The target is a stress-response A/B barrel domain-containing protein from Aspergillaceae.

Target sequence: MQVTHIVLLQFNPDVTPMERQNIANKIKALREECLWPETSKPYIVSIKGGADVSVEGLQNGISHAFVFVFENIEHRDYFVKSDPAHLLLLQGVKSSLAKVQVVDFVDGEVA

Starting nanobody (VHH), numbered sequentially along the chain: QVQLVESGGGLVQAGGSLRLSCAASGSLNSDTVMGWYRQAPGKQRELVAVILRNGGARYADSVEGRSTISSDNAKNTVYLQLSSLKPEDTAVYYCNADPKPWDIDDDEDEYWGQGTQVTVSS

A model of the two together, with the target as the first chain:
Amino acid sequence: MQVTHIVLLQFNPDVTPMERQNIANKIKALREECLWPETSKPYIVSIKGGADVSVEGLQNGISHAFVFVFENIEHRDYFVKSDPAHLLLLQGVKSSLAKVQVVDFVDGEVA
Amino acid sequence: QVQLVESGGGLVQAGGSLRLSCAASGSLNSDTVMGWYRQAPGKQRELVAVILRNGGARYADSVEGRSTISSDNAKNTVYLQLSSLKPEDTAVYYCNADPKPWDIDDDEDEYWGQGTQVTVSS
Repeated sequence: MQVTHIVLLQFNPDVTPMERQNIANKIKALREECLWPETSKPYIVSIKGGADVSVEGLQNGISHAFVFVFENIEHRDYFVKSDPAHLLLLQGVKSSLAKVQVVDFVDGEVA
Repeated sequence: QVQLVESGGGLVQAGGSLRLSCAASGSLNSDTVMGWYRQAPGKQRELVAVILRNGGARYADSVEGRSTISSDNAKNTVYLQLSSLKPEDTAVYYCNADPKPWDIDDDEDEYWGQGTQVTVSS
């Protein structure tokens, strides 16, 4: 069953628009850089993301969202805990982030 | 519980090479990411390279092609080989170990070494 992985983030105030774009580009590049160990091929189904354009005023400081889709829980777990491209990106960007919220779901699994 | 001790810094002429070592005492779990950061005077600390326990490694753009990070798990030691050194590489180099790299909100579990000075003269 596919897993949807939602990352909501807020940059620190000193992170410039150019730096924000560079970080966003690096996050989206994970689609091609995250490889499954046995096949050496990309395993993330899709990454979509960008700056908040909501109109409700309920973003609570969140400025950007990124949505990842994985084919299964095993791929999601590997991405989160073990993938070197992902973990190395996190080490490089964590000081630029004021807030991170993560929510994962399987479509239709509500209760 | 983990202590990190860097060594191998020093004065080197531009174009030269150095090998930095980081010896870890204590237990490192299989999830631990180790890495090297550097801080030049008046600048923020910046990432240089990171390595996973399985050998996966990534480098900052500023040192890509001029550095190699490696590990010797039997000695519990991580190395950073720096080559083609430039004066802008002058900094204090710090070893870091992060046992929970996916938990970016919890900085208290990271370990840092004392730093080793690298000075590159023209």

None of these binders was made or assayed, so every structure and binding effect here is a prediction.

The first variant was G56A in the binder's CDR2, where Gly56 only grazed the target's Pro84. Predicted affinity stayed about level with the starting design, which was kept. Ala56 also just brushed Pro84, so the extra methyl group apparently added little in this setting.

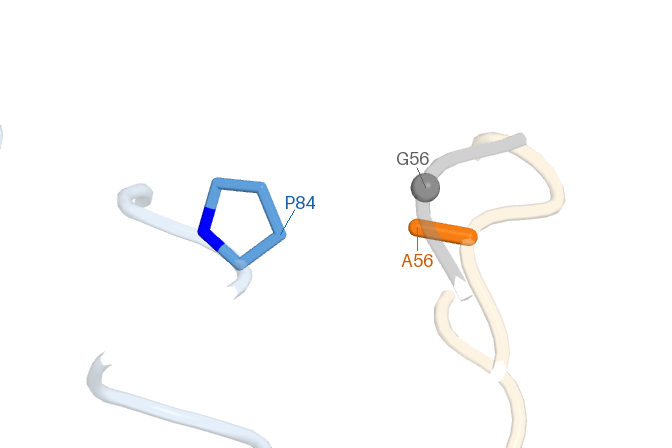
G56A beside the target's Pro84, with the old side chain in gray, the new one in orange and target residues in blue. In every panel, a dashed line is a polar contact in that particular model; the description keeps to bonds found in a majority of the models.

R58K+P101M changed two interface residues. In CDR2, Arg58 formed a salt bridge with the target's Glu33 and lay against Leu88; in CDR3, Pro101 rested on the target's Leu87. The pair appeared to impair modelled binding severely and was dropped. The complex could not be placed with confidence, leaving no contacts to interpret. Lysine kept the charge, while methionine gave up proline's backbone restraint, which may have loosened CDR3, but neither swap was isolated.

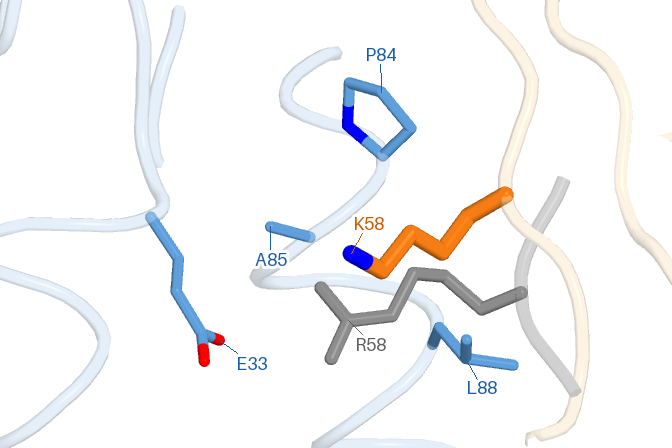
R58K with the target's Glu33, Pro84, Ala85 and Leu88.

In Y59L+D98N, the binder's Tyr59 (CDR2) had no lasting target contact, whereas Asp98 (CDR3) hydrogen-bonded to the target's Gln91 and formed a salt bridge with Lys94. The predicted verdict was improved binding, making this the best design so far. Leu59 stayed out of contact. Asn98 kept the hydrogen bond and lost the salt bridge, and the backbone of Pro101 gained its own hydrogen bond to Gln91. A neutral residue at 98 may have let the loop settle better against this helix, though Leu59 could have contributed indirectly.

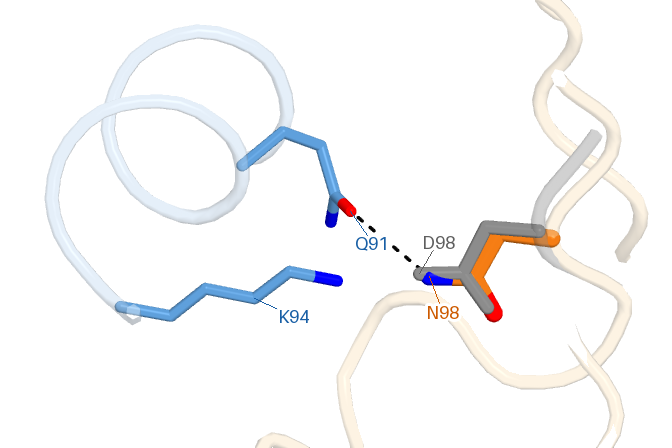
D98N with the target's Gln91 and Lys94.

P101L+I104N altered CDR3, where Pro101 touched the target's Leu87 and Gln91, and Ile104 nestled against Leu90, Lys94 and the strand residue Val100. The variant was predicted to lose affinity and was set aside. Leu101 reached Leu87, Leu90 and Gln91 but lacked the backbone hydrogen bond, and Asn104 found no steady partner. The binder's Leu52 also left Pro84. New contacts from its Val50 and Asn96 to Gln91, and from Arg58 to Glu33, did not compensate. A polar amide probably suited the greasy patch at 104 poorly, although losing the proline may also have mattered.

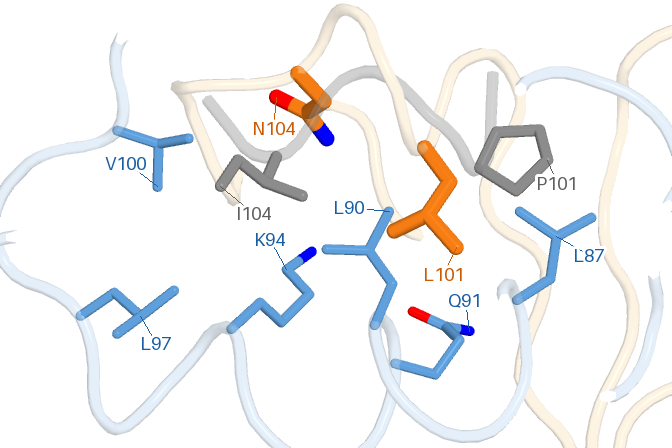
P101L+I104N with the target's Leu87, Leu90, Gln91, Lys94, Leu97 and Val100.

G56L+P101F put large hydrophobic side chains in place of Gly56, at the edge of the target's Pro84, and Pro101, against Leu87 and Gln91. Predicted binding went down sharply, and the variant was discarded. No reliable bound arrangement emerged. Either side chain might have crowded the helical surface, or CDR3 might have lost its shape without proline.

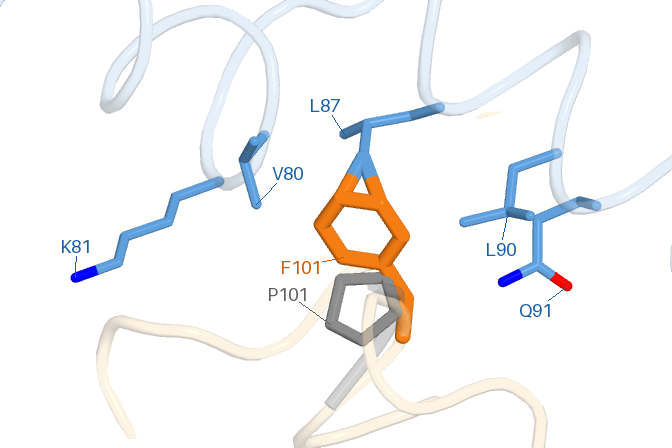
P101F with the target's Val80, Lys81, Leu87, Leu90 and Gln91.

R58F+P101E replaced Arg58, which in the best design so far lay on the target's Leu88 without its salt bridge, and Pro101, still on Leu87 and Gln91. Computed affinity fell steeply, so neither swap was kept. The binding mode was again too uncertain to read. A charged glutamate was plausibly a poor neighbor for Leu87, but its effect could not be separated from that of Phe58.

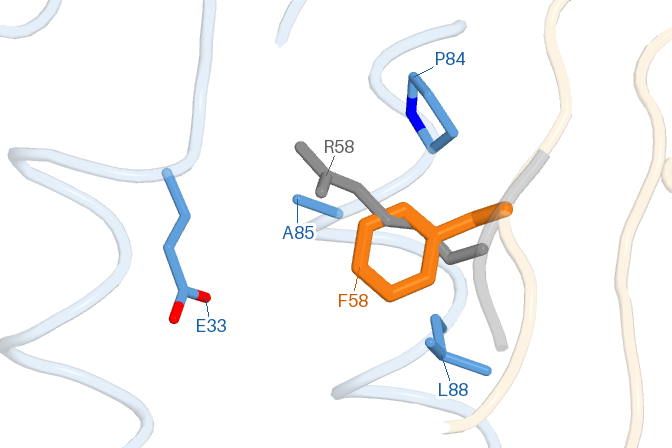
R58F with the target's Glu33, Pro84, Ala85 and Leu88.

I104V removed one carbon from the CDR3 side chain that met the target's Leu90, Lys94 and Val100. It appeared to have essentially no effect on modelled binding, and Ile104 stayed. Valine held the same partners, and the binder's Arg58 regained its salt bridge with Glu33. A smaller branched hydrophobe seemed sufficient to cover this patch.

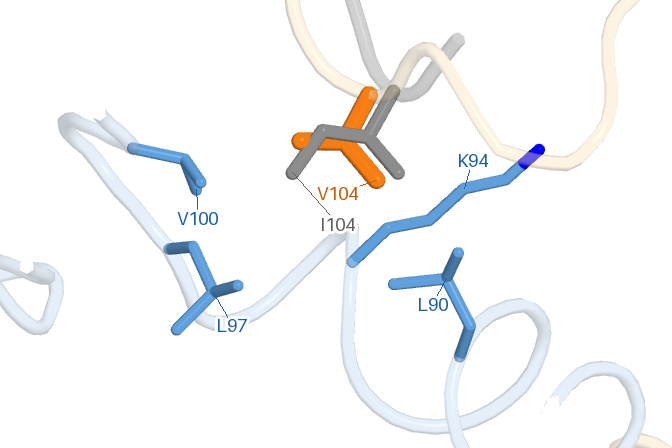
I104V with the target's Leu90, Lys94, Leu97 and Val100.

A57S+L59I changed two CDR2 residues, Ala57 and Leu59, that had no consistent contact with the target. The predicted verdict was little or no change, and the best design so far stood. Ser57 skimmed the target's Pro84 and Ile59 skimmed Leu88, contacts that were probably too glancing to matter.

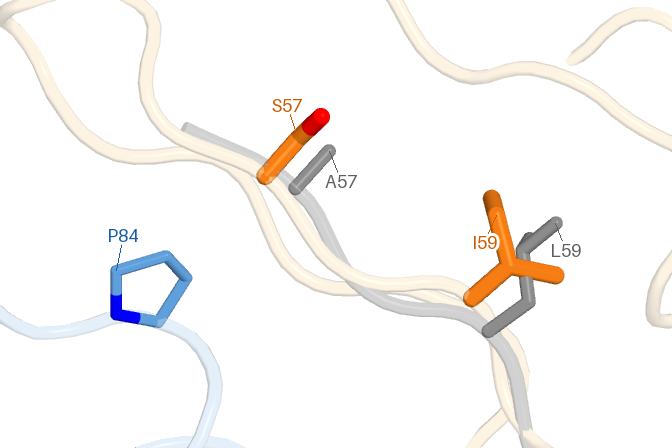
A57S+L59I near the target's Pro84.

L52N exchanged a CDR2 leucine, which leaned on the target's Pro84 and Leu87, for a polar residue of similar size. This variant was predicted to gain affinity and became the best design so far. Asn52 hydrogen-bonded to the backbone of the target's Ser82. The binder's Val33 (CDR1) now met Leu87, Val50 met Pro84, and Arg58 paired with Glu33. The gain likely came from adding a directional bond while neighboring valines took over the leucine's hydrophobic partners.

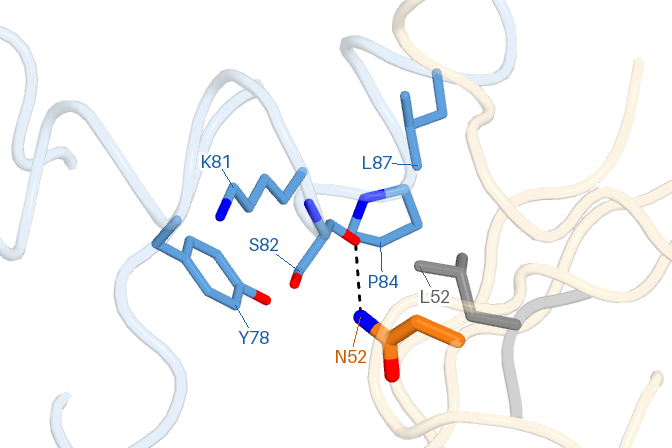
L52N with the target's Tyr78, Lys81, Ser82, Pro84 and Leu87.

N54D+G56A also lay in CDR2, where Asn54 had no steady partner and Gly56 merely brushed the target's Pro84. Predicted binding went up, and both swaps were carried forward. Asp54 remained out of contact, but Ala56 now sat firmly against Pro84. Since G56A alone had made no difference in the starting design, the methyl group may have become useful only with Asn52 in place, or Asp54 may have helped indirectly.

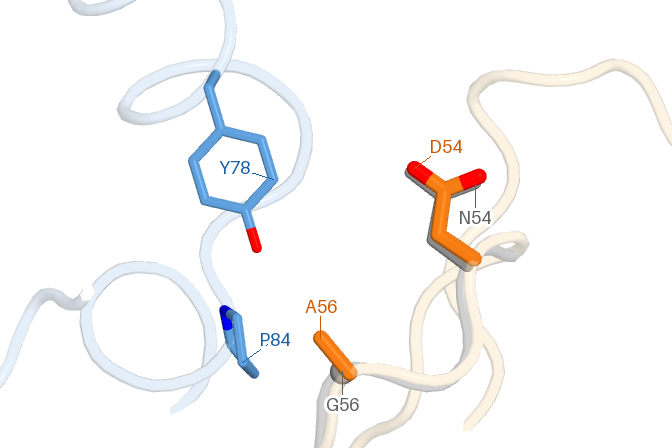
N54D+G56A with the target's Tyr78 and Pro84.

A56G+P101V took the methyl group away from the target's Pro84 and replaced the proline that contacted Leu87 and Gln91. Predicted affinity fell relative to the best design so far, which was retained. Gly56 hardly reached Pro84, and Val101 kept Leu87 but lost the backbone hydrogen bond to Gln91. The binder's framework Tyr37 picked up a hydrogen bond to Gln91 and Asn52 pressed against Ser82, evidently without making up the difference. Either swap could have been responsible.

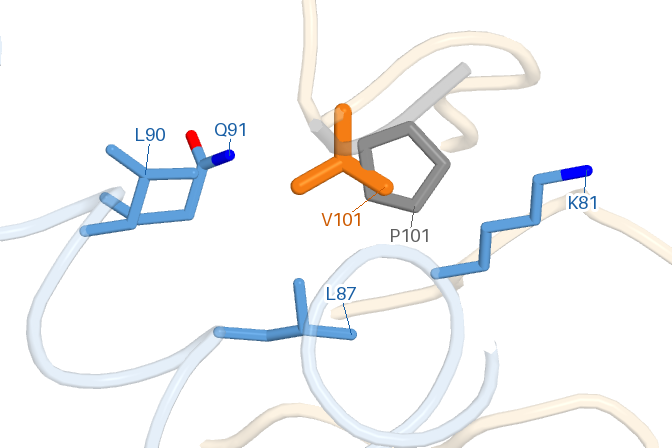
P101V with the target's Lys81, Leu87, Leu90 and Gln91.

V50W+P101W introduced tryptophan at Val50 in CDR2, which touched the target's Pro84 and Leu88, and at Pro101, next to Leu87 and Gln91. The swaps appeared to impair modelled binding greatly and were not adopted. No trustworthy complex was obtained. Two bulky rings were probably more than this close-fitting surface could accommodate, though their separate effects were unknown.

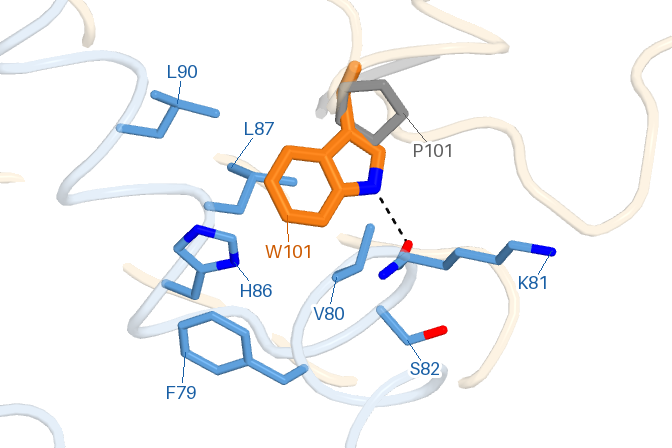
P101W with target residues including Val80, Lys81, His86, Leu87 and Leu90.

N52L+N98D restored two starting residues. Asn52 had been bonded to the backbone of the target's Ser82, while Asn98 by now made only faint contact with Gln91. The predicted verdict was a large impairment, so both asparagines stayed. Leu52 lay on Pro84 and Leu88 with no bond to Ser82, and the binder's Val50 left Pro84 and touched Gln91. Asp98 recovered its bonds to Gln91 and Lys94, and Tyr37 bonded to Gln91. Given the earlier result for L52N alone, losing Asn52 likely explained at least part of the drop, which the restored salt bridge did not prevent.

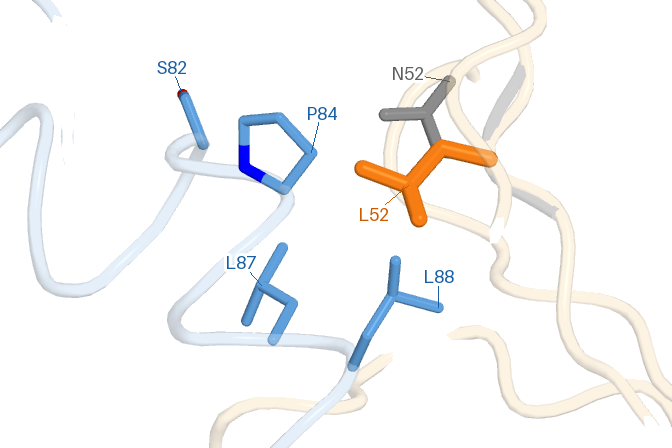
N52L with the target's Ser82, Pro84, Leu87 and Leu88, the earlier binder overlaid on the new pose.

N98L+E110D changed two CDR3 residues: Asn98, lightly touching the target's Gln91, and Glu110, in a salt bridge with Lys94. The variant was predicted to gain affinity and took over as the best design so far. Leu98 settled against Gln91, while the shorter Asp110 had no steady contact. Leucine may have gained by covering the nonpolar stem of the glutamine side chain, although the two swaps were not separated. The Lys94 salt bridge was apparently dispensable.

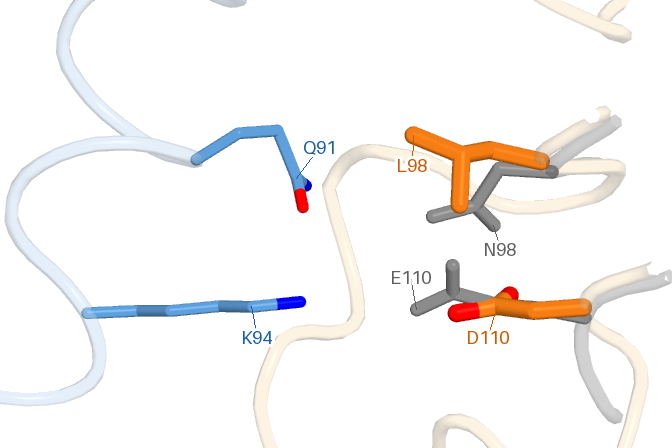
N98L+E110D with the target's Gln91 and Lys94.

P101T was a single swap at the CDR3 proline that rested on the target's Leu87 and bonded through its backbone to Gln91. Predicted binding went down a long way, and proline was kept. Thr101 made no steady target contact, and the binder's Val50 lost Leu88 as well. With no second swap to share the blame, this suggested that the proline ring both supplied a hydrophobic contact and held the loop in a shape on which the wider interface relied.

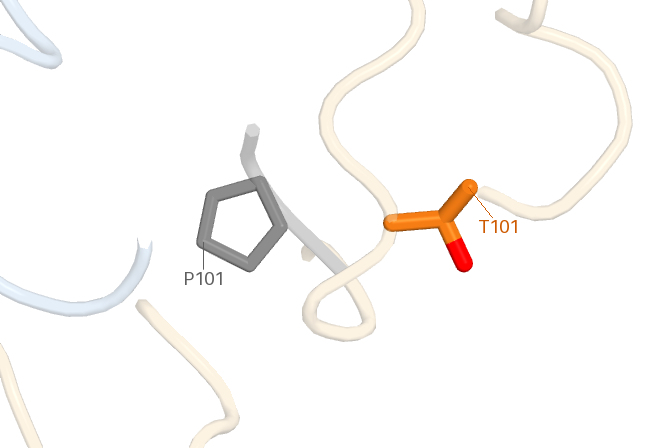
P101T, with the earlier binder overlaid on the new pose.

L98Y placed an aromatic ring where Leu98 lay against the target's Gln91. Computed affinity fell, and Leu98 remained. Tyr98 still lay against Gln91 and even added a hydrogen bond to it, so the contacts did not explain the loss. The larger, stiffer side chain may simply have fitted less comfortably.

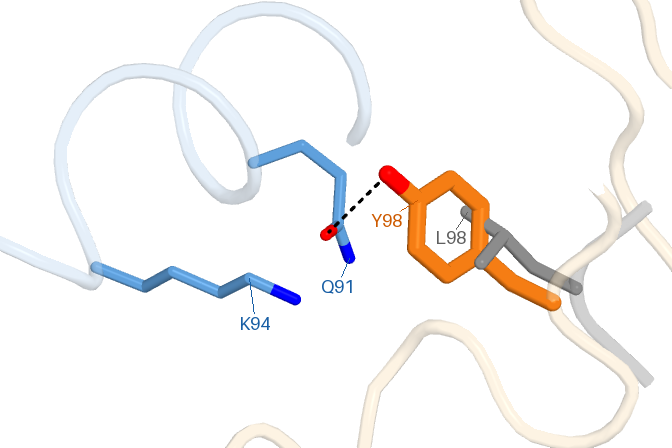
L98Y with the target's Gln91 and Lys94.

L98N+I104V replaced Leu98, on the target's Gln91, and Ile104, on Leu90, Lys94 and Val100. The pair appeared to impair modelled binding and was not carried forward. Asn98 scarcely touched Gln91, Val104 kept Leu90 and Val100 but lost Lys94, and Pro101 lost its backbone hydrogen bond. Because I104V alone had been tolerated, the loss of Leu98 was the likelier cause, though that comparison came from an earlier design.

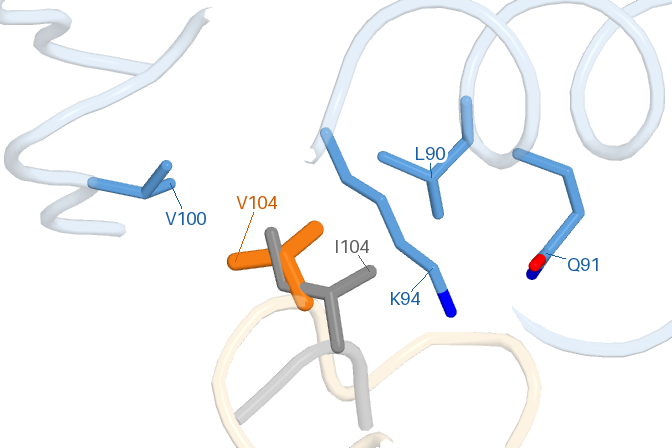
I104V with the target's Leu90, Gln91, Lys94 and Val100.

R58E reversed the charge of the CDR2 residue that formed a salt bridge with the target's Glu33 and stretched across Pro84, Ala85 and Leu88. The predicted verdict was no appreciable change, and Arg58 stayed. Glu58 lost the salt bridge but kept the other contacts. The position therefore seemed to contribute more through its aliphatic stem than through its charge.

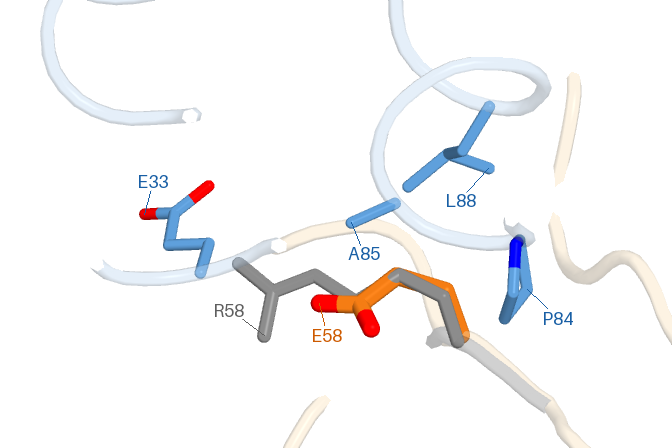
R58E with the target's Glu33, Pro84, Ala85 and Leu88.

The best design overall carried L52N+N54D+G56A+Y59L+D98L+E110D. It was predicted to bind far better than the starting nanobody, with a confidently modelled interface.

Final sequence: QVQLVESGGGLVQAGGSLRLSCAASGSLNSDTVMGWYRQAPGKQRELVAVINRDGAARLADSVEGRSTISSDNAKNTVYLQLSSLKPEDTAVYYCNALPKPWDIDDDEDDYWGQGTQVTVSS

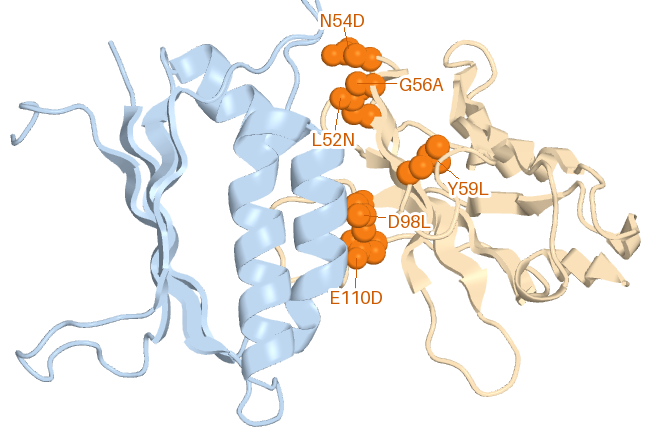
The final complex, with the target in pale blue, the binder in pale orange and side chains that differ from the start as orange spheres.

The predictions favored a binder that closely covered the target's helical surface from Val80 to Lys94, mostly with modest hydrophobic side chains. In CDR3, that meant proline at 101, on Leu87 and backbone-bonded to Gln91; leucine at 98, against Gln91; and a branched hydrophobe at 104, preferably isoleucine, on Leu90, Lys94 and Val100. In CDR2, they favored asparagine at 52 for the Ser82 backbone, valine at 50 on Pro84 and Leu88, alanine at 56 on Pro84, and a side chain at 58 long enough to lie across Pro84, Ala85 and Leu88. The binder's Trp102 on Val80 and Lys81, Val33 on Leu87, and framework Leu47 on Leu88 and Gln91 completed the interface but were never varied.

The main thing to avoid was replacing Pro101, since every variant that did so lost predicted affinity. The predictions also disfavored tyrosine at 98 and a return to leucine at 52. Bulky residues at 50 or 56 and a polar one at 104 were suspect, but were only tried alongside a Pro101 swap. Salt bridges to the target's Glu33 and Lys94 appeared optional, and were not worth preserving at the expense of a close fit.